# Minibinder designs against a DUF3244 domain-containing protein

Target, a DUF3244 domain-containing protein from Bacteroides eggerthii: MADTRSSPAILITQDNNIIYIYTDSPIQNIKITVKDETGNLVYSEYITNIYNRYPIFINNAESGIYMINLTINYTFQYYGIFDINE

Starting minibinder and first baseline: MIELDDGKITIEYDEEYNLYYVYTEEGKPTAQVLVPVDSTDEEVKEFISRLEPLIIEYFKLKL

Backbone model:
Amino acid sequence: MADTRSSPAILITQDNNIIYIYTDSPIQNIKITVKDETGNLVYSEYITNIYNRYPIFINNAESGIYMINLTINYTFQYYGIFDINE
Amino acid sequence: MIELDDGKITIEYDEEYNLYYVYTEEGKPTAQVLVPVDSTDEEVKEFISRLEPLIIEYFKLKL
């Protein structure tokens, strides 16, 4: 019996090099990583107590494809793929 | 395919990446609904329903 109501619903949006993470419920713990297409880690942060929109800034990013990974409350794993165009 | 905001917004599943992209008629997708790995179709629909107000508001600001 899977209960999706216990895991947060996640939307990400992009404004150039800024990725906004939205959730429908408070998140106690989130680990965020972003890697470029060669596997280089370009962003890494561990955050507690997110209630709404959280911006992450991918500074000095080259144009290309990136993968974002979220680990929420040490249990729920999400990923997304986005493209940065200068 | 899931339609929101009277058909102005669609969410499409990309089988190649196993991702849910949010589209309008005018541009590249700049938003994604993230789901936990191995989510069922019913779980995905529940997540989209919970996110619907945020999705509509985001695109209202962009449009």

None of these binders has been made or assayed; all structures and binding effects are predictions.

Design 1. E16→K + Y17→R + F59→V is expected to improve binding. Like the tyrosine before it, binder loop residue R17 has a backbone hydrogen bond to target Y79 and rests against target I81, but it adds a salt bridge with target D83. Binder positions 16 and 59 make no lasting contact before or after, so the charge pair is a plausible, though not isolated, cause. All three swaps enter the baseline.

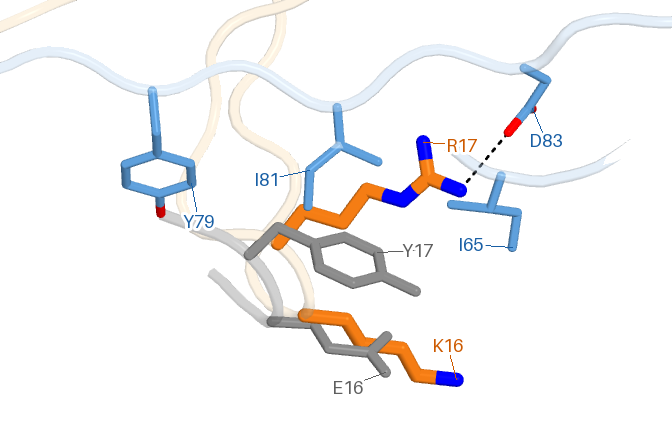
Y17→R and E16→K with target I65, Y79, I81 and D83, showing old side chains in gray, new ones in orange and target residues in blue. In every panel, a dashed line is a polar contact in that particular model; some don't hold up in repeat predictions, and the text doesn't count them.

Design 2. N18→D + Q32→L + L51→M has a negative predicted binding outlook. Binder strand residues 18 and 32 lose their hydrogen bonds to target Y79 and the target I81 backbone, respectively. In the binder helix, M51 keeps target A9 but lets go of I10 and L11. Both polar and nonpolar losses may contribute, and the baseline stays.

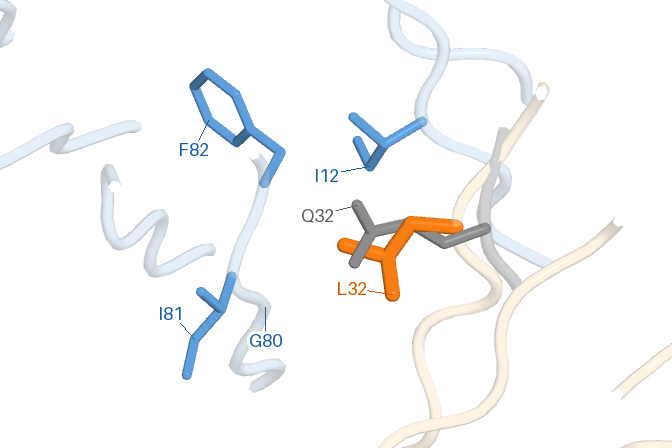
Q32→L with target I12, G80, I81 and F82.

Design 3. Modelled binding by the L19→F + L34→Y + P36→W variant trails the baseline by a wide margin. In the baseline, binder L19 lies along target Y79, G80 and I81, binder L34 sits among target I10, I12, L70, Y78 and Y79, and binder P36 meets target Y78. The variant cannot be placed reliably, perhaps because the aromatic rings crowd this surface. It is dropped.

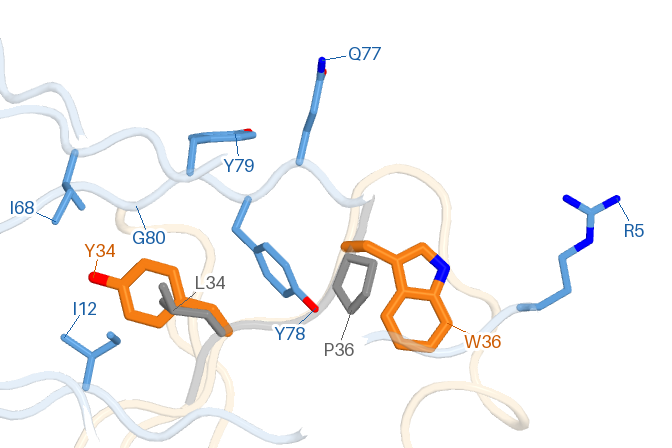
L34→Y and P36→W with target I12, I68, Q77, Y78 and Y79.

Design 4. It would seem that L19→T + V22→A leaves predicted affinity lower. The smaller, more polar T19 still meets target Y79 and G80 but no longer reaches I81, and binder R17 and N18 lose their backbone hydrogen bonds to target Y79. Binder strand position 22 has no stable target contact either way, so any effect there is probably indirect. Neither swap is kept.

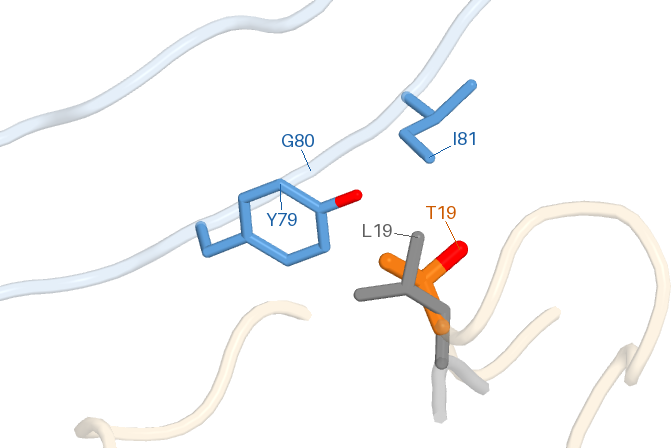
L19→T with target Y79, G80 and I81.

Design 5. L19→I + A31→V is expected to weaken binding sharply. Binder I19 retains target G80 but loses Y79 and I81, and binder Y21 loses its hydrogen bond to the target I81 backbone. Binder V31 adds target L11 to its contact with T13, yet the baseline holds. Isoleucine and threonine both branch close to the backbone, a shape that may suit position 19 poorly.

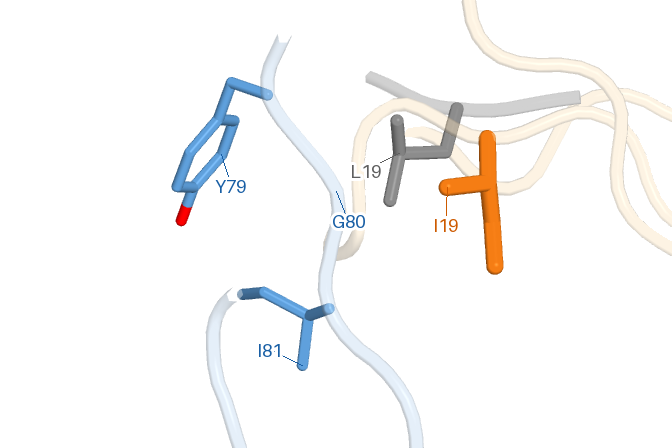
L19→I with target Y79, G80 and I81.

Design 6. For L34→F + P36→A, the computed binding outlook is strongly negative. Binder F34 keeps its backbone pairing with target I10 and trades target Y79 for I68, while binder A36 still touches target Y78. These modest changes hardly explain so large a drop. The ring may fit awkwardly, or the loop may miss proline's stiffness. The baseline is unchanged.

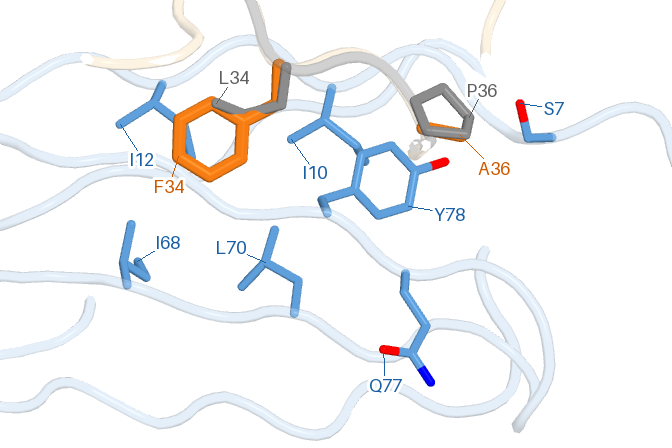
L34→F and P36→A with target I10, I12, I68, L70 and Y78.

Design 7. Predicted binding by the Y21→R + P36→W + V37→E variant falls far behind the baseline. Binder R21 lacks the tyrosine's hydrogen bond to the target I81 backbone. Binder E37 gives up backbone pairing with target Q77 and only grazes Y79, while binder W36 stays on target Y78. The lost bonds probably loosen the hold on this target strand, and the swaps are discarded.

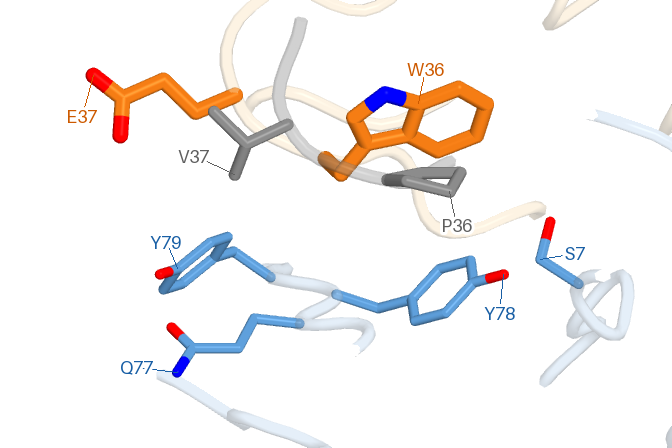
P36→W and V37→E with target S7, Q77, Y78 and Y79.

Design 8. V33→W + L34→V appears to leave computed affinity much lower. In the baseline, binder V33 only brushes target I10 and L11, while binder L34 pairs with the target I10 backbone and fills a hydrophobic patch. No reliable bound arrangement emerges for the variant, so crowding at 33 and underfilling at 34 are only guesses. The baseline stands.

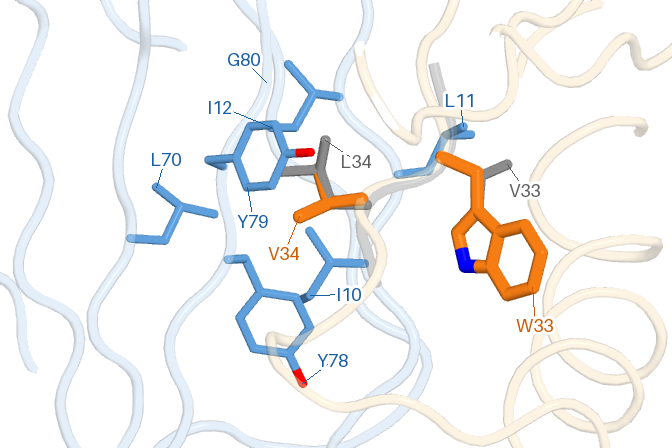
V33→W and L34→V with target I10, L11, I12, L70 and Y78.

Design 9. R17→F + Y21→F + Y58→W is expected to weaken binding. Binder F17 keeps target Y79 and I81 but has no charge to pair with D83. Binder F21, lacking the hydroxyl, loses the hydrogen bond to the target I81 backbone. Binder W58 leans on target T13 as the tyrosine does, so the polar losses are the likelier cause. Nothing carries forward.

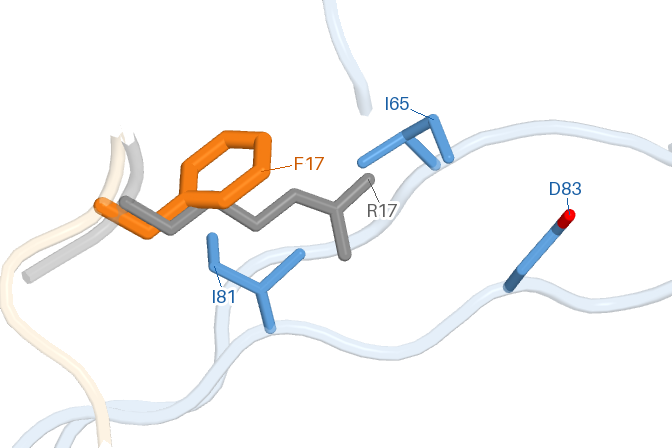
R17→F with target I65, I81 and D83.

Design 10. The modelled binding outlook for R17→E + F47→M + L51→Q is very poor. Binder E17 loses the salt bridge with target D83 and may repel it. In the helix, M47 keeps target A9 but loses S7, and Q51 exchanges nonpolar contact with target I10 and L11 for hydrogen bonds to target D24 and the A9 backbone. The new bonds apparently cannot compensate, and the baseline remains.

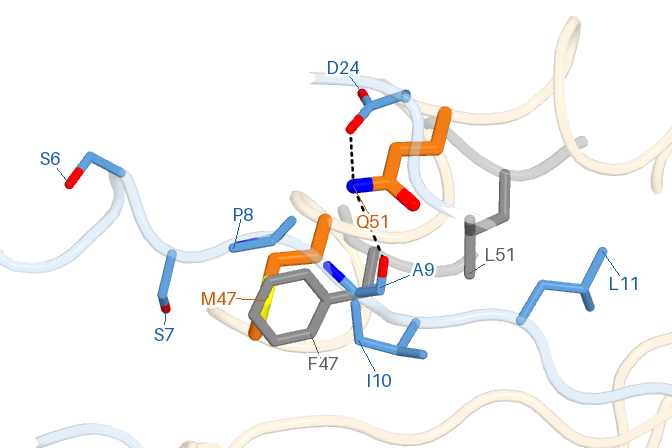
F47→M and L51→Q with target S7, A9, I10, L11 and D24.

Design 11. Computed binding by the R17→Y + L34→V variant lags far behind the baseline. Returning to tyrosine removes the salt bridge with target D83. Binder V34 preserves backbone pairing with target I10 but no longer reaches L70, suggesting that valine is too short. The two effects cannot be separated, and both swaps are dropped.

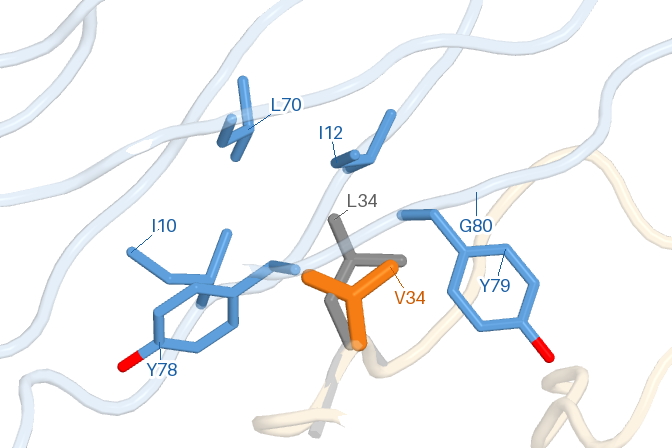
L34→V with target I10, I12, L70, Y78 and Y79.

Design 12. It would seem that V37→K + F47→P leaves predicted affinity higher. Binder K37 keeps the backbone pairing with target Q77 and now lies against Q77, Y78 and Y79, where lysine's long carbon chain may suit the aromatic surface. Binder P47 largely withdraws from target S7 and A9, and proline often disturbs helices, so its role is unclear. Elsewhere, binder R17 trades its bond to target Y79 for backbone pairing with I81, and binder L19 shifts from target Y79 to F82. Both swaps join the baseline.

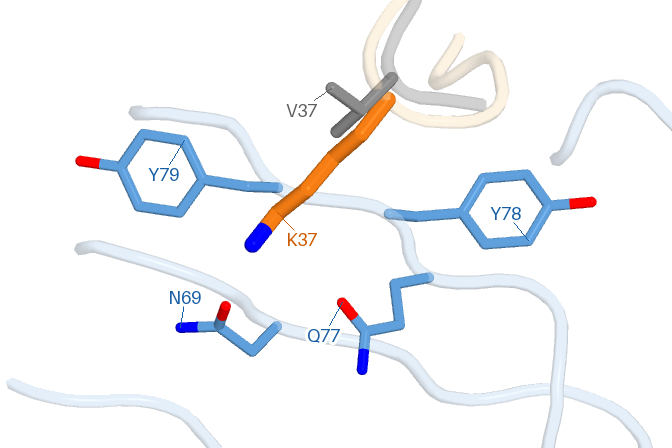
V37→K with target N69, Q77, Y78 and Y79.

Design 13. Q32→L + L51→M is expected to weaken binding greatly. Binder L32 keeps backbone pairing with target I12, but its side chain rests on I12 instead of F82, and binder L19 also loses target F82. Binder M51 adds target L11, Y22 and D24 to A9 and T23, so wider contact alone does not secure a better prediction. The baseline stays.

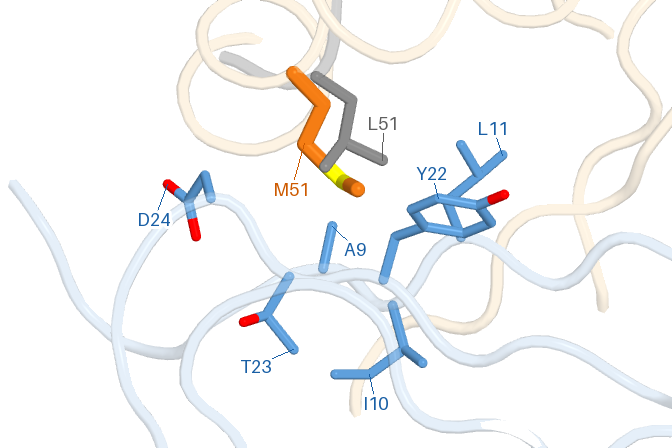
L51→M with target A9, L11, Y22, T23 and D24.

Design 14. R17→K + V33→E has a strongly negative predicted binding outlook. Baseline R17 engages target I65, I81 and D83, while binder V33 skims target A9, I10 and L11. The variant has no dependable placement. Lysine keeps the positive charge, so the cause may be the loss of arginine's shape, an acid beside nonpolar residues, or both. Neither swap is retained.

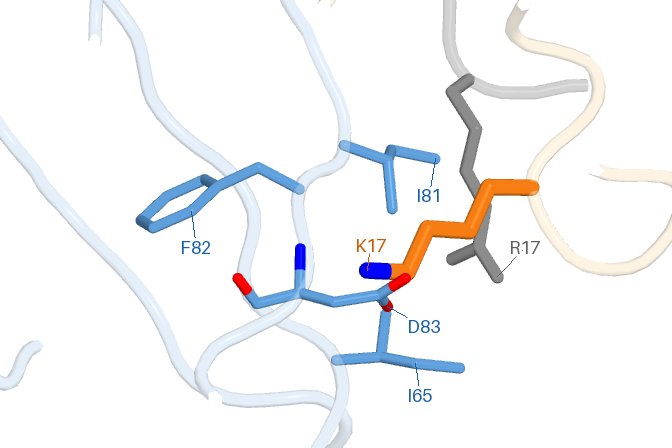
R17→K, with the variant overlaid on the baseline's pose, beside target I65, I81, F82 and D83.

Design 15. Modelled binding by the E26→N + Q32→L variant falls far short of the baseline. Binder loop position 26 has no persistent target contact in either form, which points toward position 32. Binder L32 meets target I12 and G80 instead of F82, binder L19 again loses target F82, and binder R17 loses its backbone pairing with target I81. The variant is set aside.

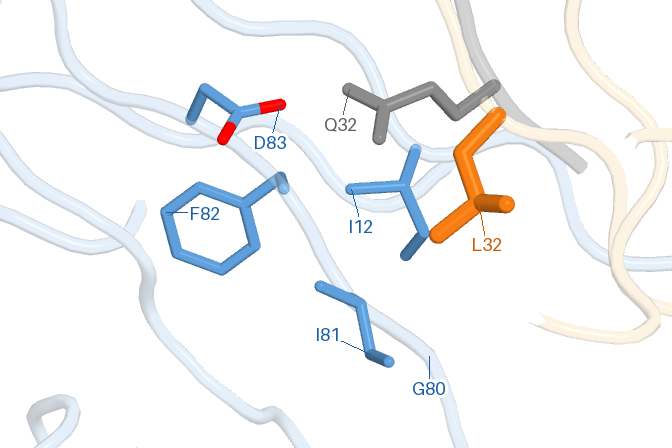
Q32→L with target I12, G80, I81, F82 and D83.

Design 16. Q32→L + L51→M + L54→F seems to leave computed affinity far lower. Binder positions 32 and 19 once more lose target F82. In the helix, M51 gains target L11, Y22 and D24 but loses T23, while F54 keeps target T23 and D24 but loses Y22. The recurring pattern suggests that Q32 helps seat the neighboring binder strand. The baseline holds.

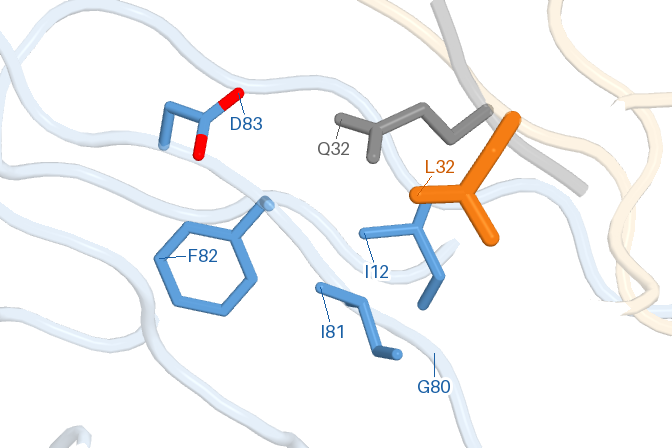
Q32→L beside target I12, G80, I81, F82 and D83.

The best overall is design 12, which carries E16→K + Y17→R + V37→K + F47→P + F59→V and is predicted to bind far better than the starting minibinder.

Final sequence: MIELDDGKITIEYDEKRNLYYVYTEEGKPTAQVLVPKDSTDEEVKEPISRLEPLIIEYVKLKL

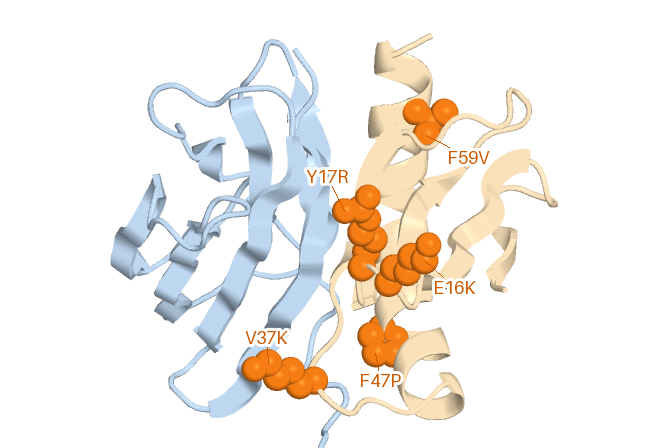
The whole final complex, with the target pale blue, the binder pale orange and side chains that differ from the start as orange spheres.

The predictions favor a binder that pairs its backbone with the target's strands: binder 32 and 34 with target I12 and I10, and binder 17 and 37 with target I81 and Q77. Among side chains, they favor arginine at 17 for target D83, leucine at 19 and glutamine at 32 for target F82, and leucine at 34 for the hydrophobic patch of target I12, I68, L70 and Y78. Binder P36 and K37 cover target Y78, and binder N18 bonds to the target Y79 backbone. The helix places nonpolar L51, L54 and I55 against the patch formed by target A9, L11, Y22 and T23. It also sets Y58 on target T13, and pairs R50 and K62 with target D24 and D15.

The predictions disfavor variants with leucine at binder position 32, valine or aromatics at 34, tryptophan or glutamate at 33, or the tested replacements for binder R17, L19, Y21, P36 and L51. Every design combines swaps, so each single-position preference remains an inference.